# Reading an antibody interface on glyoxalase I

The starting design is an antibody Fv modelled against glyoxalase I from Gammaproteobacteria, possibly a single domain of it. Every structure and binding effect here comes from a prediction model, not from the bench.

Target: MKTSDPQENAVKKLLSELEVELRRQNLWESAPPSSHQLSSTEPFCVDTLSLPQWLQWIFIPRIKAIMDGGGVLPSNCEIAPYAEQVLPEVPEYTDRVQNLIEKIDTKLS

Starting design: VH: QVQLVQSGAEVKKPGASVKLSCKASGYTSTFRSANWVRQAPGQGLEWIGRINLYTGETSYAQKFQGRATLTADESTSTAYMELSSLRSEDTAVYFCARPYRQKNQGLKEYWGQGTLVTVSS VL: DIQMTQSPSSLSASVGDRVTITCRASQSFFSVLNWYQQKPGKAPKLLIYANLRLPSGVPSRFSGSGSGTDFTLTISSLQPEDFATYYCQQLGLKPRTFGQGTKVEIK

Structure prediction before any mutation:
């Protein structure tokens, strides 16, 4: 039964909170980036996407798909150091986004 | 003008502890975290650890786990590093480095002037 | 821990030269890499963050590239103030680690 995995339950909750915060701050887009942008081979799509875009269009769907398919969640990787560097470039309020990313990193470590 | 000011040089004997400070001045609400980095004479840079001043969350290099303790006082925008059980190889300049959050700006990272800690018998 | 190995350890160059410094990771990671410049007796200065981004005030002759395990700092036309030691730092895996440094000396 999937409901017995505390890590997955915590991650699901945090991803939901992240989407809510991105929407609250007008960082959630209604239309996807171009296929060229989404096809970037650079980490975080650093050359084609902002971090809020990468979270919405790449990260959240990827983690949900892994959990839905019974796969192994990534470990030993961190988004928070990148977020700390690039979220200040975003004109919207991003402090809560940063805090949520730090919590997600903790659950995925 | 924004600055990071570190505490003064320390001379310690082996086995002692040292507590260093790093205070931000100016518009301080934009400093979120502090990293501690050291440099032994003639050597490269070595990352010690990081603290988030708002949440208190810390992380450490394995080499310093158990000996280094990072704390902070958010109200004064001051980060602290305590290193215990000092040895001669802990002789180094200890830097704090803090990212500066500013809307619509690229990353700025401020460094303190460094604090020399000398451990000798 | 990820080891970051810089090449070369030192180099001699003349003003106007194009200088390339490489940094190799012992394993692949979410590539979050900084480059720092340090002059004797001074704190390091951030030159490049997030692999390729320049902080405000850093001259455009500095550029970063690379991903996976191999990263490069390029100085397109070396200036007198660029003679220093350069460090890479990875931030994509715990713990953060520096390369051993590359000293750029005047020829």
């Amino acid at each position: 039964m999937k409901t017995s995995d505390p890590q997955e339950n915590a991650v699901k909750k945090l991803l939901s909170e992240l989407e809510v915060e991105l929407r609250r701050q007008n960082l959630w887009e209604s239309a996807p980036p171009s296929s060229h942008q989404l096809s970037s081979t650079e980490p975080f799509c650093v050359d084609t996407l902002s971090l809020p875009q990468w979270l919405q269009w790449i990260f959240i769907p990827r983690i949900k798909a892994i959990m839905d398919g019974g796969g192994v969640l990534p470990s030993n990787c961190e988004i928070a150091p990148y977020a700390e560097q690039v979220l200040p470039e975003v004109p919207e309020y991003t402090d809560r986004v940063q805090n949520l990313i730090e919590k997600i990193d903790t659950k995925l470590s | 003008q924004v600055q990071l000011v570190q505490s003064g040089a320390e001379v310690k004997k082996p086995g002692a502890s040292v507590k260093l400070s790093c205070k931000a001045s100016g518009y301080t609400s934009t400093f979120r975290s502090a990293n501690w980095v050291r440099q032994a004479p003639g050597q490269g840079l070595e990352w010690i650890g990081r603290i988030n001043l708002y949440t208190g969350e810390t992380s450490y290099a394995q080499k310093f786990q158990g000996r280094a303790t990072l704390t902070a006082d958010e109200s004064t925008s001051t980060a602290y590093m305590e290193l215990s059980s000092l040895r001669s190889e802990d002789t180094a300049v200890y830097f704090c480095a803090r990212p500066y959050r500013q809307k619509n700006q690229g990353l700025k990272e401020y460094w303190g002037q460094g604090t020399l800690v000398t451990v000798s018998s | 821990d990820i080891q970051m190995t810089q090449s070369p350890s030192s180099l001699s160059a003349s003003v106007g030269d194009r200088v390339t410094i490489t940094c190799r990771a012992s394993q692949s990671f979410f590539s979050v890499l900084n480059w720092y410049q340090q002059k004797p007796g001074k704190a390091p200065k951030l030159l490049i963050y997030a692999n390729l981004r320049l902080p405000s005030g850093v001259p455009s002759r500095f550029s970063g590239s690379g991903s996976g395990t191999d990263f490069t700092l390029t100085i397109s036309s070396l200036q007198p103030e660029d003679f220093a030691t350069y460090y890479c730092q990875q931030l994509g895996l715990k713990p953060r680690t520096f390369g051993q440094g590359t000293k750029v000396e005047i020829k």

Numbering is sequential along each chain. Residues marked heavy or light are the antibody's, and all others are the target's.

The heavy chain meets an acidic surface, pairing heavy Arg50 with Glu84 and Glu102, and heavy Arg101 with Asp95. The light chain covers Phe44, Pro81 and Tyr82 and hydrogen-bonds to Gln85 and Glu89. The starting design is the current lead until a mutant surpasses it.

## 1. Light 31, 34 and 94

Light Ser31 grazes Pro43, light Asn34 hydrogen-bonds to Gln85, and light Lys94 pairs with Glu78. What happens on changing serine 31 to histidine, asparagine 34 to tyrosine and lysine 94 to phenylalanine?

Prediction: The mutant is far inferior by the score and cannot be placed reliably on the target. Replacing two polar partners with bulky rings may be responsible.

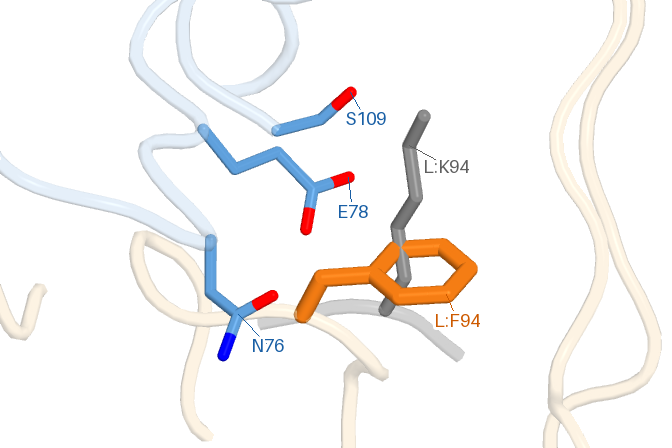
Light lysine 94 to phenylalanine near Asn76, Glu78 and Ser109, with the old side chain gray, the new one orange and target residues blue. Throughout, dashed lines are the polar contacts of just the one model drawn; some don't hold up in repeat predictions, and the text doesn't count them.

## 2. Heavy 57 and 104

Heavy Glu57 sits near the like-charged Glu102, while heavy Asn104 touches Pro91 and bonds backbone to backbone with Pro88. How do glutamate 57 to asparagine and asparagine 104 to tryptophan fare?

Prediction: The score is about level, so the current lead stays. The repulsion goes and heavy Trp104 keeps both contacts, but lost hydrogen bonds to Thr94 and Pro91 may offset any gain.

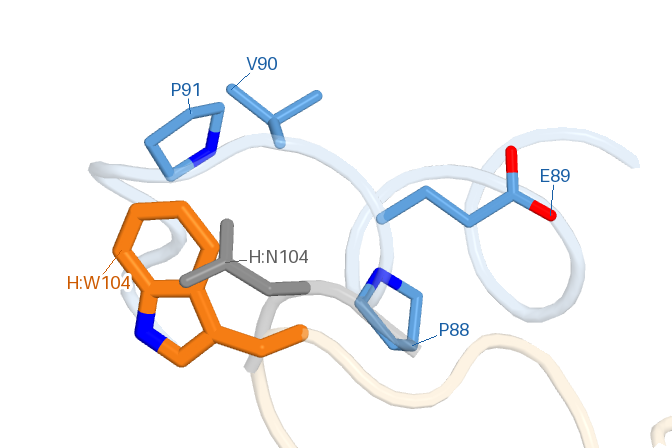
Heavy asparagine 104 to tryptophan beside Pro88 and Pro91.

## 3. Heavy 32 and light 91

Heavy Arg32 contacts Gln98, Asn99 and Glu102, and light Leu91 rests on Pro81. What follows from heavy arginine 32 to tyrosine with light leucine 91 to tryptophan?

Prediction: Expected binding hardly moves. Heavy Tyr32 lies against Glu84 and Gln98, and light Trp91 adds Gln85 and a bond to Pro81's backbone. These gains seem to balance the lost salt bridge and hydrogen bonds.

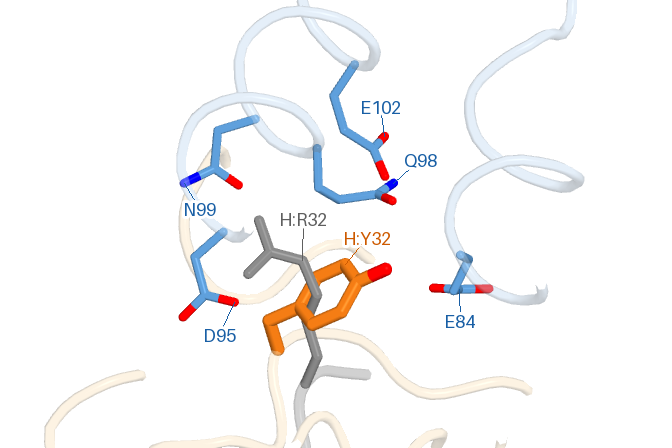
Heavy arginine 32 to tyrosine near Glu84, Gln98 and Glu102.

## 4. Light 30 and 31

Light Phe30 lies against Phe44, and light Ser31 skims Pro43. What about phenylalanine 30 to leucine and serine 31 to arginine?

Prediction: The two designs are comparable by the score. Light Leu30 reaches Phe44, Trp54 and Cys77, suggesting that this hydrophobic patch does not require a ring. Light Arg31 remains peripheral.

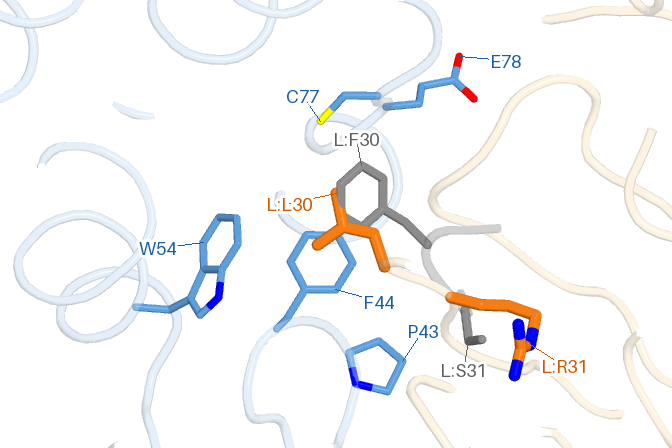
Light phenylalanine 30 to leucine and serine 31 to arginine near Pro43, Phe44 and Trp54.

## 5. Heavy 32 and 57

Both heavy residues face Glu102: Arg32 forms a salt bridge, and Glu57 presents a like charge. What comes of arginine 32 to isoleucine and glutamate 57 to isoleucine?

Prediction: A much stronger binder is expected, and it becomes the current lead. Heavy Ile32 settles against Asp95 and Gln98, heavy Ile57 against Glu102 and Lys103, and heavy Asn52 gains a bond to Asn99. Charged side chains have carbon stems, and covering them while removing a repulsion plausibly outweighs the lost bridge.

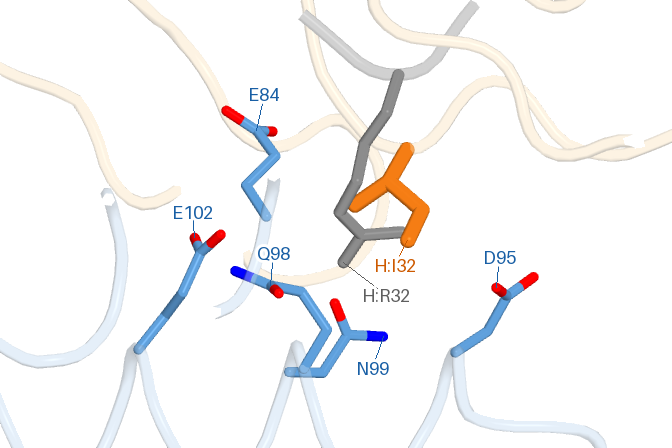
Heavy arginine 32 to isoleucine near Asp95, Gln98 and Glu102.

## 6. Heavy 32 and light 91

Heavy Ile32 contacts Asp95 and Gln98, while light Leu91 now only brushes Pro81 and Gln85. Where do heavy isoleucine 32 to arginine and light leucine 91 to isoleucine lead?

Prediction: The mutant is inferior by the score. Heavy Arg32 pairs with Asp95 and bonds to Asn99, and light Ile91 presses on Pro81. These contacts look favorable and leave the decline unexplained.

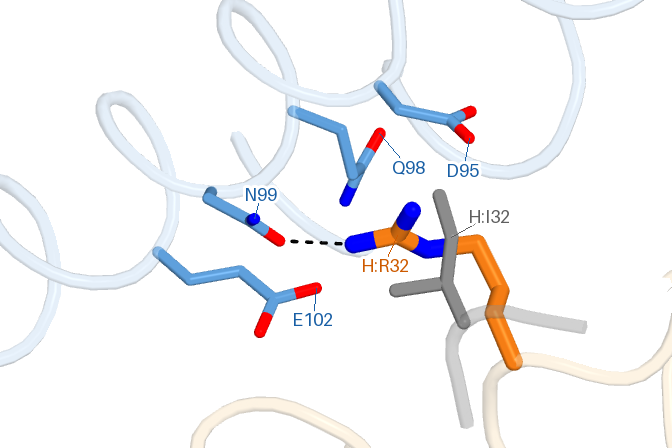
Heavy isoleucine 32 to arginine near Asp95, Gln98 and Asn99.

## 7. Heavy 32 and light 93

Heavy Ile32 covers Asp95 and Gln98, and light Leu93 touches Cys77. What if heavy isoleucine 32 to arginine accompanies light leucine 93 to asparagine?

Prediction: Weaker binding is expected. Heavy Arg32 again bridges to Asp95, while light Asn93 has no lasting partner. Two declines sharing this arginine suggest that isoleucine suits the site better, perhaps because partly burying a charge is costly.

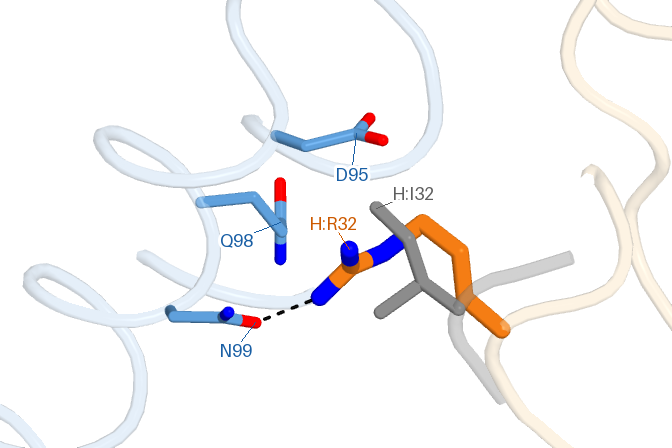
Heavy isoleucine 32 to arginine beside Asp95 and Asn99.

## 8. Heavy 32 and 50, light 30

Heavy Ile32 meets Asp95 and Gln98, heavy Arg50 bridges Glu84 and Glu102, and light Phe30 touches Pro43, Phe44 and Cys77. How do heavy isoleucine 32 to threonine, heavy arginine 50 to leucine and light phenylalanine 30 to leucine perform?

Prediction: By the score, the result is inferior. Both heavy positions lose steady contact, and light Leu30 misses Cys77. Removing two salt bridges is a likely contributor.

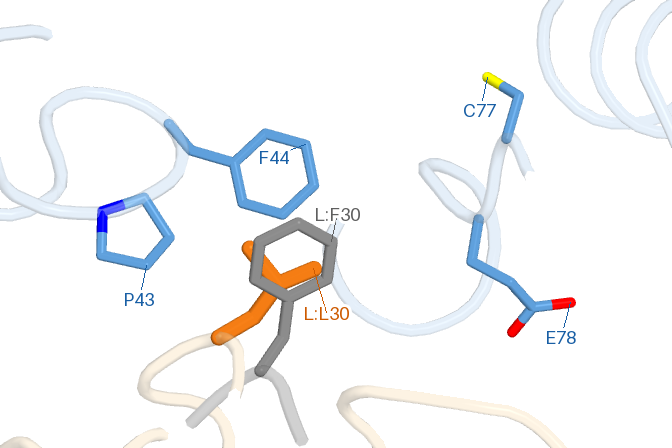
Light phenylalanine 30 to leucine near Pro43, Phe44 and Cys77.

## 9. Heavy 57 and 99

Heavy Ile57 rests on Glu102 and Lys103, and heavy Pro99 on Glu84. What do isoleucine 57 to leucine and proline 99 to leucine do?

Prediction: This mutant is expected to be a weaker binder. Both leucines keep those partners, but heavy Asn52 loses its bond to Asn99. Altered shape or loop flexibility may be the cause.

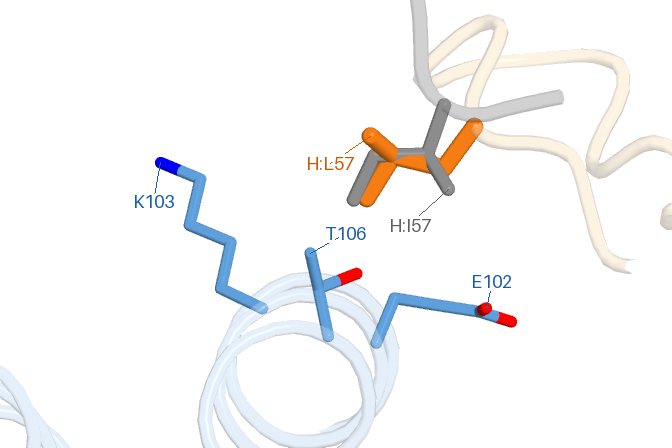
Heavy isoleucine 57 to leucine beside Glu102 and Lys103.

## 10. Heavy 99 and 107

In the third heavy loop, heavy Pro99 contacts Glu84 and heavy Leu107 contacts Gln85. What happens with proline 99 to methionine and leucine 107 to valine?

Prediction: The mutant proves inferior by the score, although heavy Met99 adds Gln85 and heavy Val107 adds Pro88. Both mutants lacking the proline decline, hinting that its rigid ring shapes the loop.

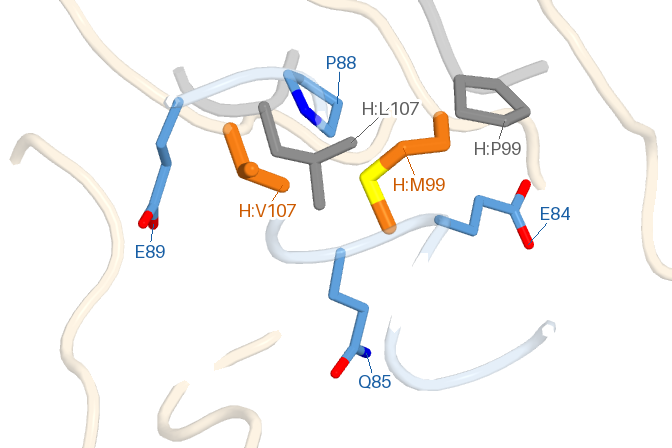
Heavy proline 99 to methionine and leucine 107 to valine near Glu84, Gln85 and Pro88.

## 11. Light 49 and 93

Light Tyr49, a framework residue, lies on Gln85 and bonds to Glu89, while light Leu93 touches Cys77. How about tyrosine 49 to glutamate and leucine 93 to alanine?

Prediction: A far weaker binder is expected, with no dependable docking arrangement. Losing the ring and placing an acid near Glu89 could explain it.

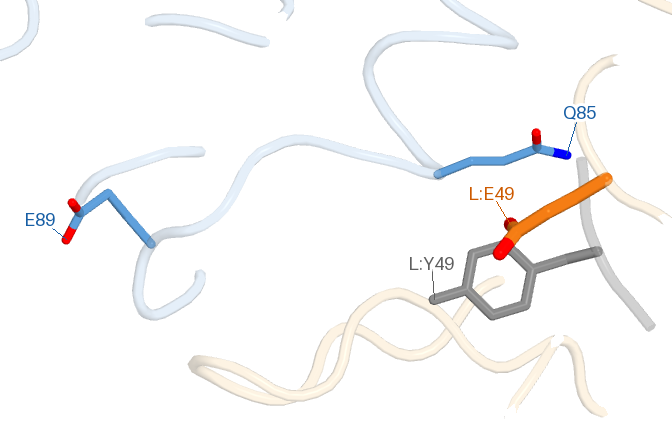
Light tyrosine 49 to glutamate near Gln85 and Glu89.

## 12. Heavy 101 and 106

Heavy Arg101 pairs with Asp95, bonds to Leu87 and Thr94, and touches Pro88, while heavy Gly106 skims Pro88 and Glu89. What follows from arginine 101 to valine and glycine 106 to proline?

Prediction: The score marks this mutant as inferior. Heavy Val101 keeps only Pro88, and heavy Pro106 has no steady partner. The lost polar network probably matters.

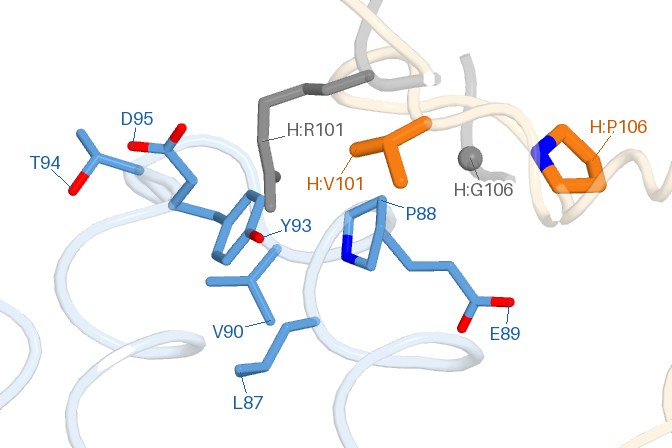
Heavy arginine 101 to valine and glycine 106 to proline near Pro88, Thr94 and Asp95.

## 13. Heavy 54, light 93 and 96

Heavy Tyr54 grazes Asn99, light Leu93 touches Cys77, and light Arg96 pairs with Glu84. What comes of heavy tyrosine 54 to glutamate, light leucine 93 to asparagine and light arginine 96 to glutamine?

Prediction: The mutant is superior by the score and takes over as the current lead. Heavy Glu54 hydrogen-bonds to Asn99, while both new light residues make only glancing contact. Heavy Ile32 gains Glu84 and heavy Ile57 gains Thr106. A closer heavy-chain fit may explain the gain, but no single edit can claim it.

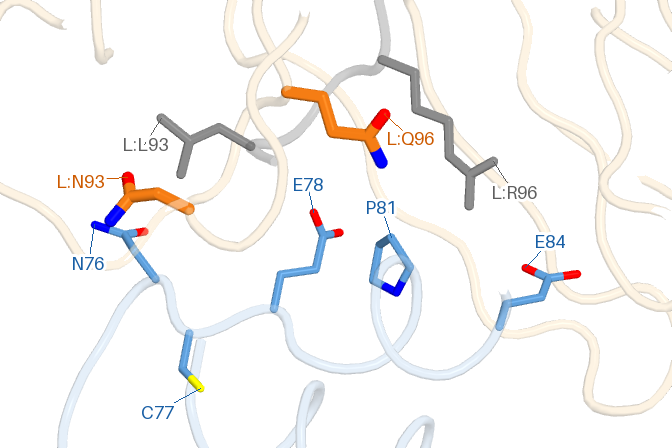
Light leucine 93 to asparagine and arginine 96 to glutamine near Asn76, Cys77 and Glu84.

## 14. Heavy 102 and light 31

Heavy Gln102 brushes Pro88, and light Ser31 brushes Pro43. What do heavy glutamine 102 to glutamate and light serine 31 to valine bring?

Prediction: Expected binding is essentially unchanged, and the current lead stays. Both contacts remain marginal, which probably explains the indifference.

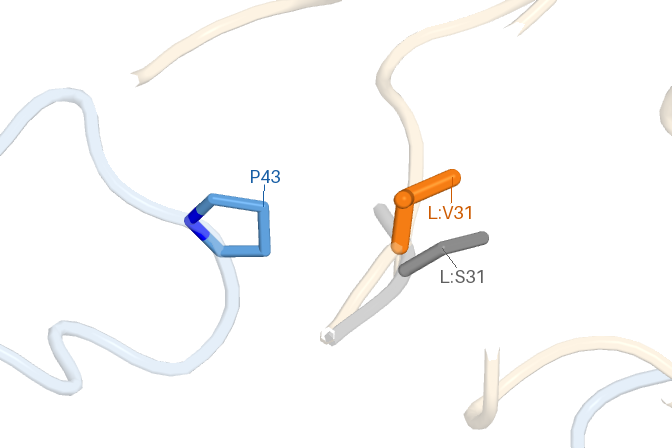
Light serine 31 to valine beside Pro43.

## 15. Heavy 52 and light 51

Heavy Asn52 bonds to Asn99 and Glu102, while light Asn51 skims Glu42 and Val46. How do heavy asparagine 52 to glutamate and light asparagine 51 to phenylalanine compare?

Prediction: The model expects a weaker binder. Light Phe51 covers Pro43 and Val46, but heavy Glu52 trades both hydrogen bonds for a like charge beside Glu102, probably the larger effect.

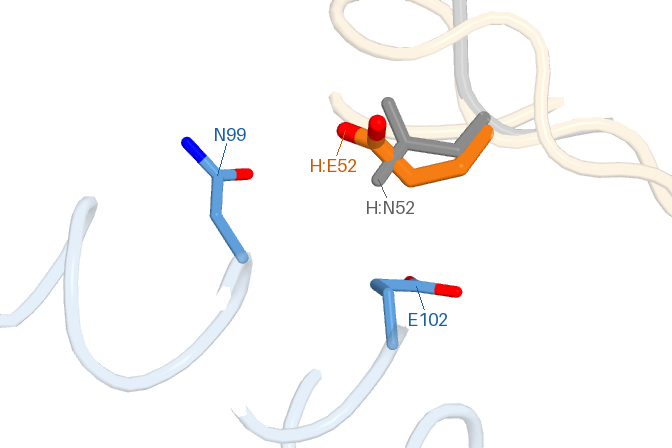
Heavy asparagine 52 to glutamate near Asn99 and Glu102.

## 16. Heavy 59 and 101, light 50

Heavy Ser59 bonds to Glu78, heavy Arg101 contacts Pro88, Asp95 and Gln98, and light Ala50 touches Tyr82. What about heavy serine 59 to threonine, heavy arginine 101 to lysine and light alanine 50 to arginine?

Prediction: This combination is inferior by the score. Light Arg50 gains a bridge to Glu89, but heavy Thr59 loses the hydrogen bond and heavy Lys101 keeps only Asp95. Charge alone may not replace arginine's broader contacts.

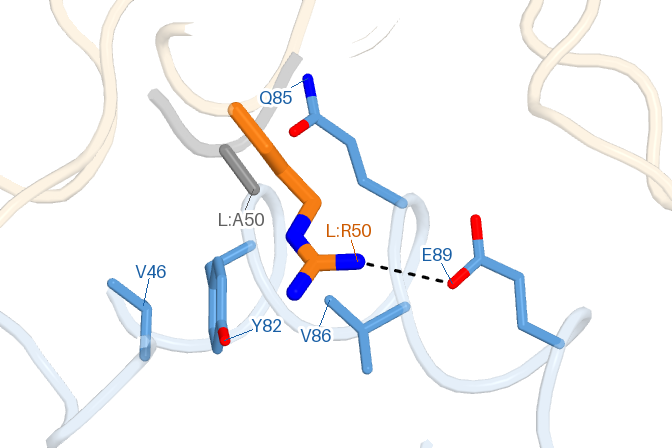
Light alanine 50 to arginine near Tyr82, Gln85 and Glu89.

## 17. Heavy 103 and light 49

Heavy Lys103 touches Pro91 and bonds to the backbone of Val90 and Glu92, while light Tyr49 contacts Gln85 and bonds to Glu89. What happens with heavy lysine 103 to leucine and light tyrosine 49 to leucine?

Prediction: Binding is expected to weaken. Heavy Leu103 merely grazes Val90, and light Leu49 keeps only Gln85. Neither side chain can hydrogen-bond, a likely handicap against this loop.

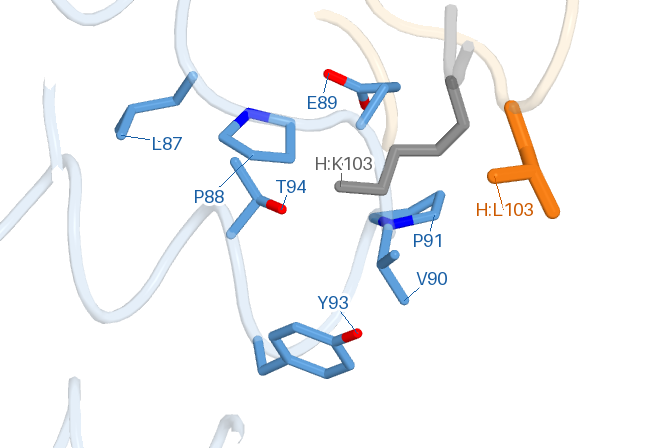
Heavy lysine 103 to leucine near Val90 and Pro91.

## 18. Light 32 and 91

Light Val32 touches Phe44 and Tyr82, and light Leu91 touches Pro81. Where do valine 32 to isoleucine and leucine 91 to isoleucine lead?

Prediction: The mutant is expected to be a stronger binder and becomes the current lead. Light Ile32 adds Val46, light Ile91 adds Tyr82, and the backbone of light Gly68 bonds to Glu42. Small changes in shape seem to fill this hydrophobic patch better.

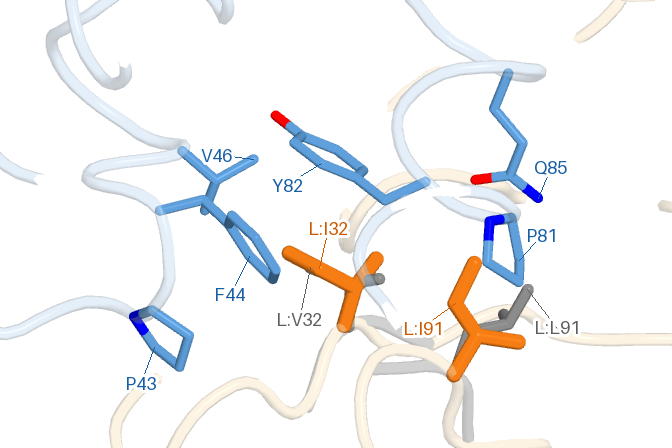
Light valine 32 to isoleucine and leucine 91 to isoleucine near Val46, Pro81 and Tyr82.

## What the target wants

The best design carries the edits of mutants 5, 13 and 18. It is far superior to the start by the score, and its interface is modelled with confidence.

Final design: VH: QVQLVQSGAEVKKPGASVKLSCKASGYTSTFISANWVRQAPGQGLEWIGRINLETGITSYAQKFQGRATLTADESTSTAYMELSSLRSEDTAVYFCARPYRQKNQGLKEYWGQGTLVTVSS VL: DIQMTQSPSSLSASVGDRVTITCRASQSFFSILNWYQQKPGKAPKLLIYANLRLPSGVPSRFSGSGSGTDFTLTISSLQPEDFATYYCQQIGNKPQTFGQGTKVEIK

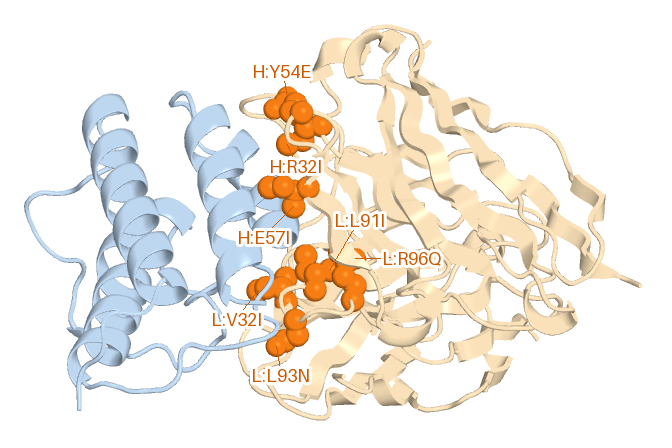
The final complex, with the target pale blue, the binder pale orange and side chains that differ from the start as orange spheres.

The predictions favor branched hydrophobic side chains in two regions, though these edits always came in groups. Isoleucines at heavy 32 and 57 cover Glu84, Gln98, Glu102 and Lys103. Isoleucines at light 32 and 91 join light Phe30 over the patch around Phe44, Val46, Pro81 and Tyr82.

They also favor specific polar partners: heavy Arg50 for Glu84 and Glu102, heavy Arg101 for Asp95, heavy Asn52 and Glu54 for Glu102 and Asn99 respectively, and heavy Lys103 for the backbone around Val90. Light Asn34 and Tyr49 serve Gln85 and Glu89, and light Lys94 meets Glu78.

The predictions argue against placing acids beside Glu89 or Glu102, swapping those polar partners for hydrophobic residues, or replacing heavy Pro99. Nor do they reward every salt bridge: the best design does without the arginines at heavy 32 and light 96.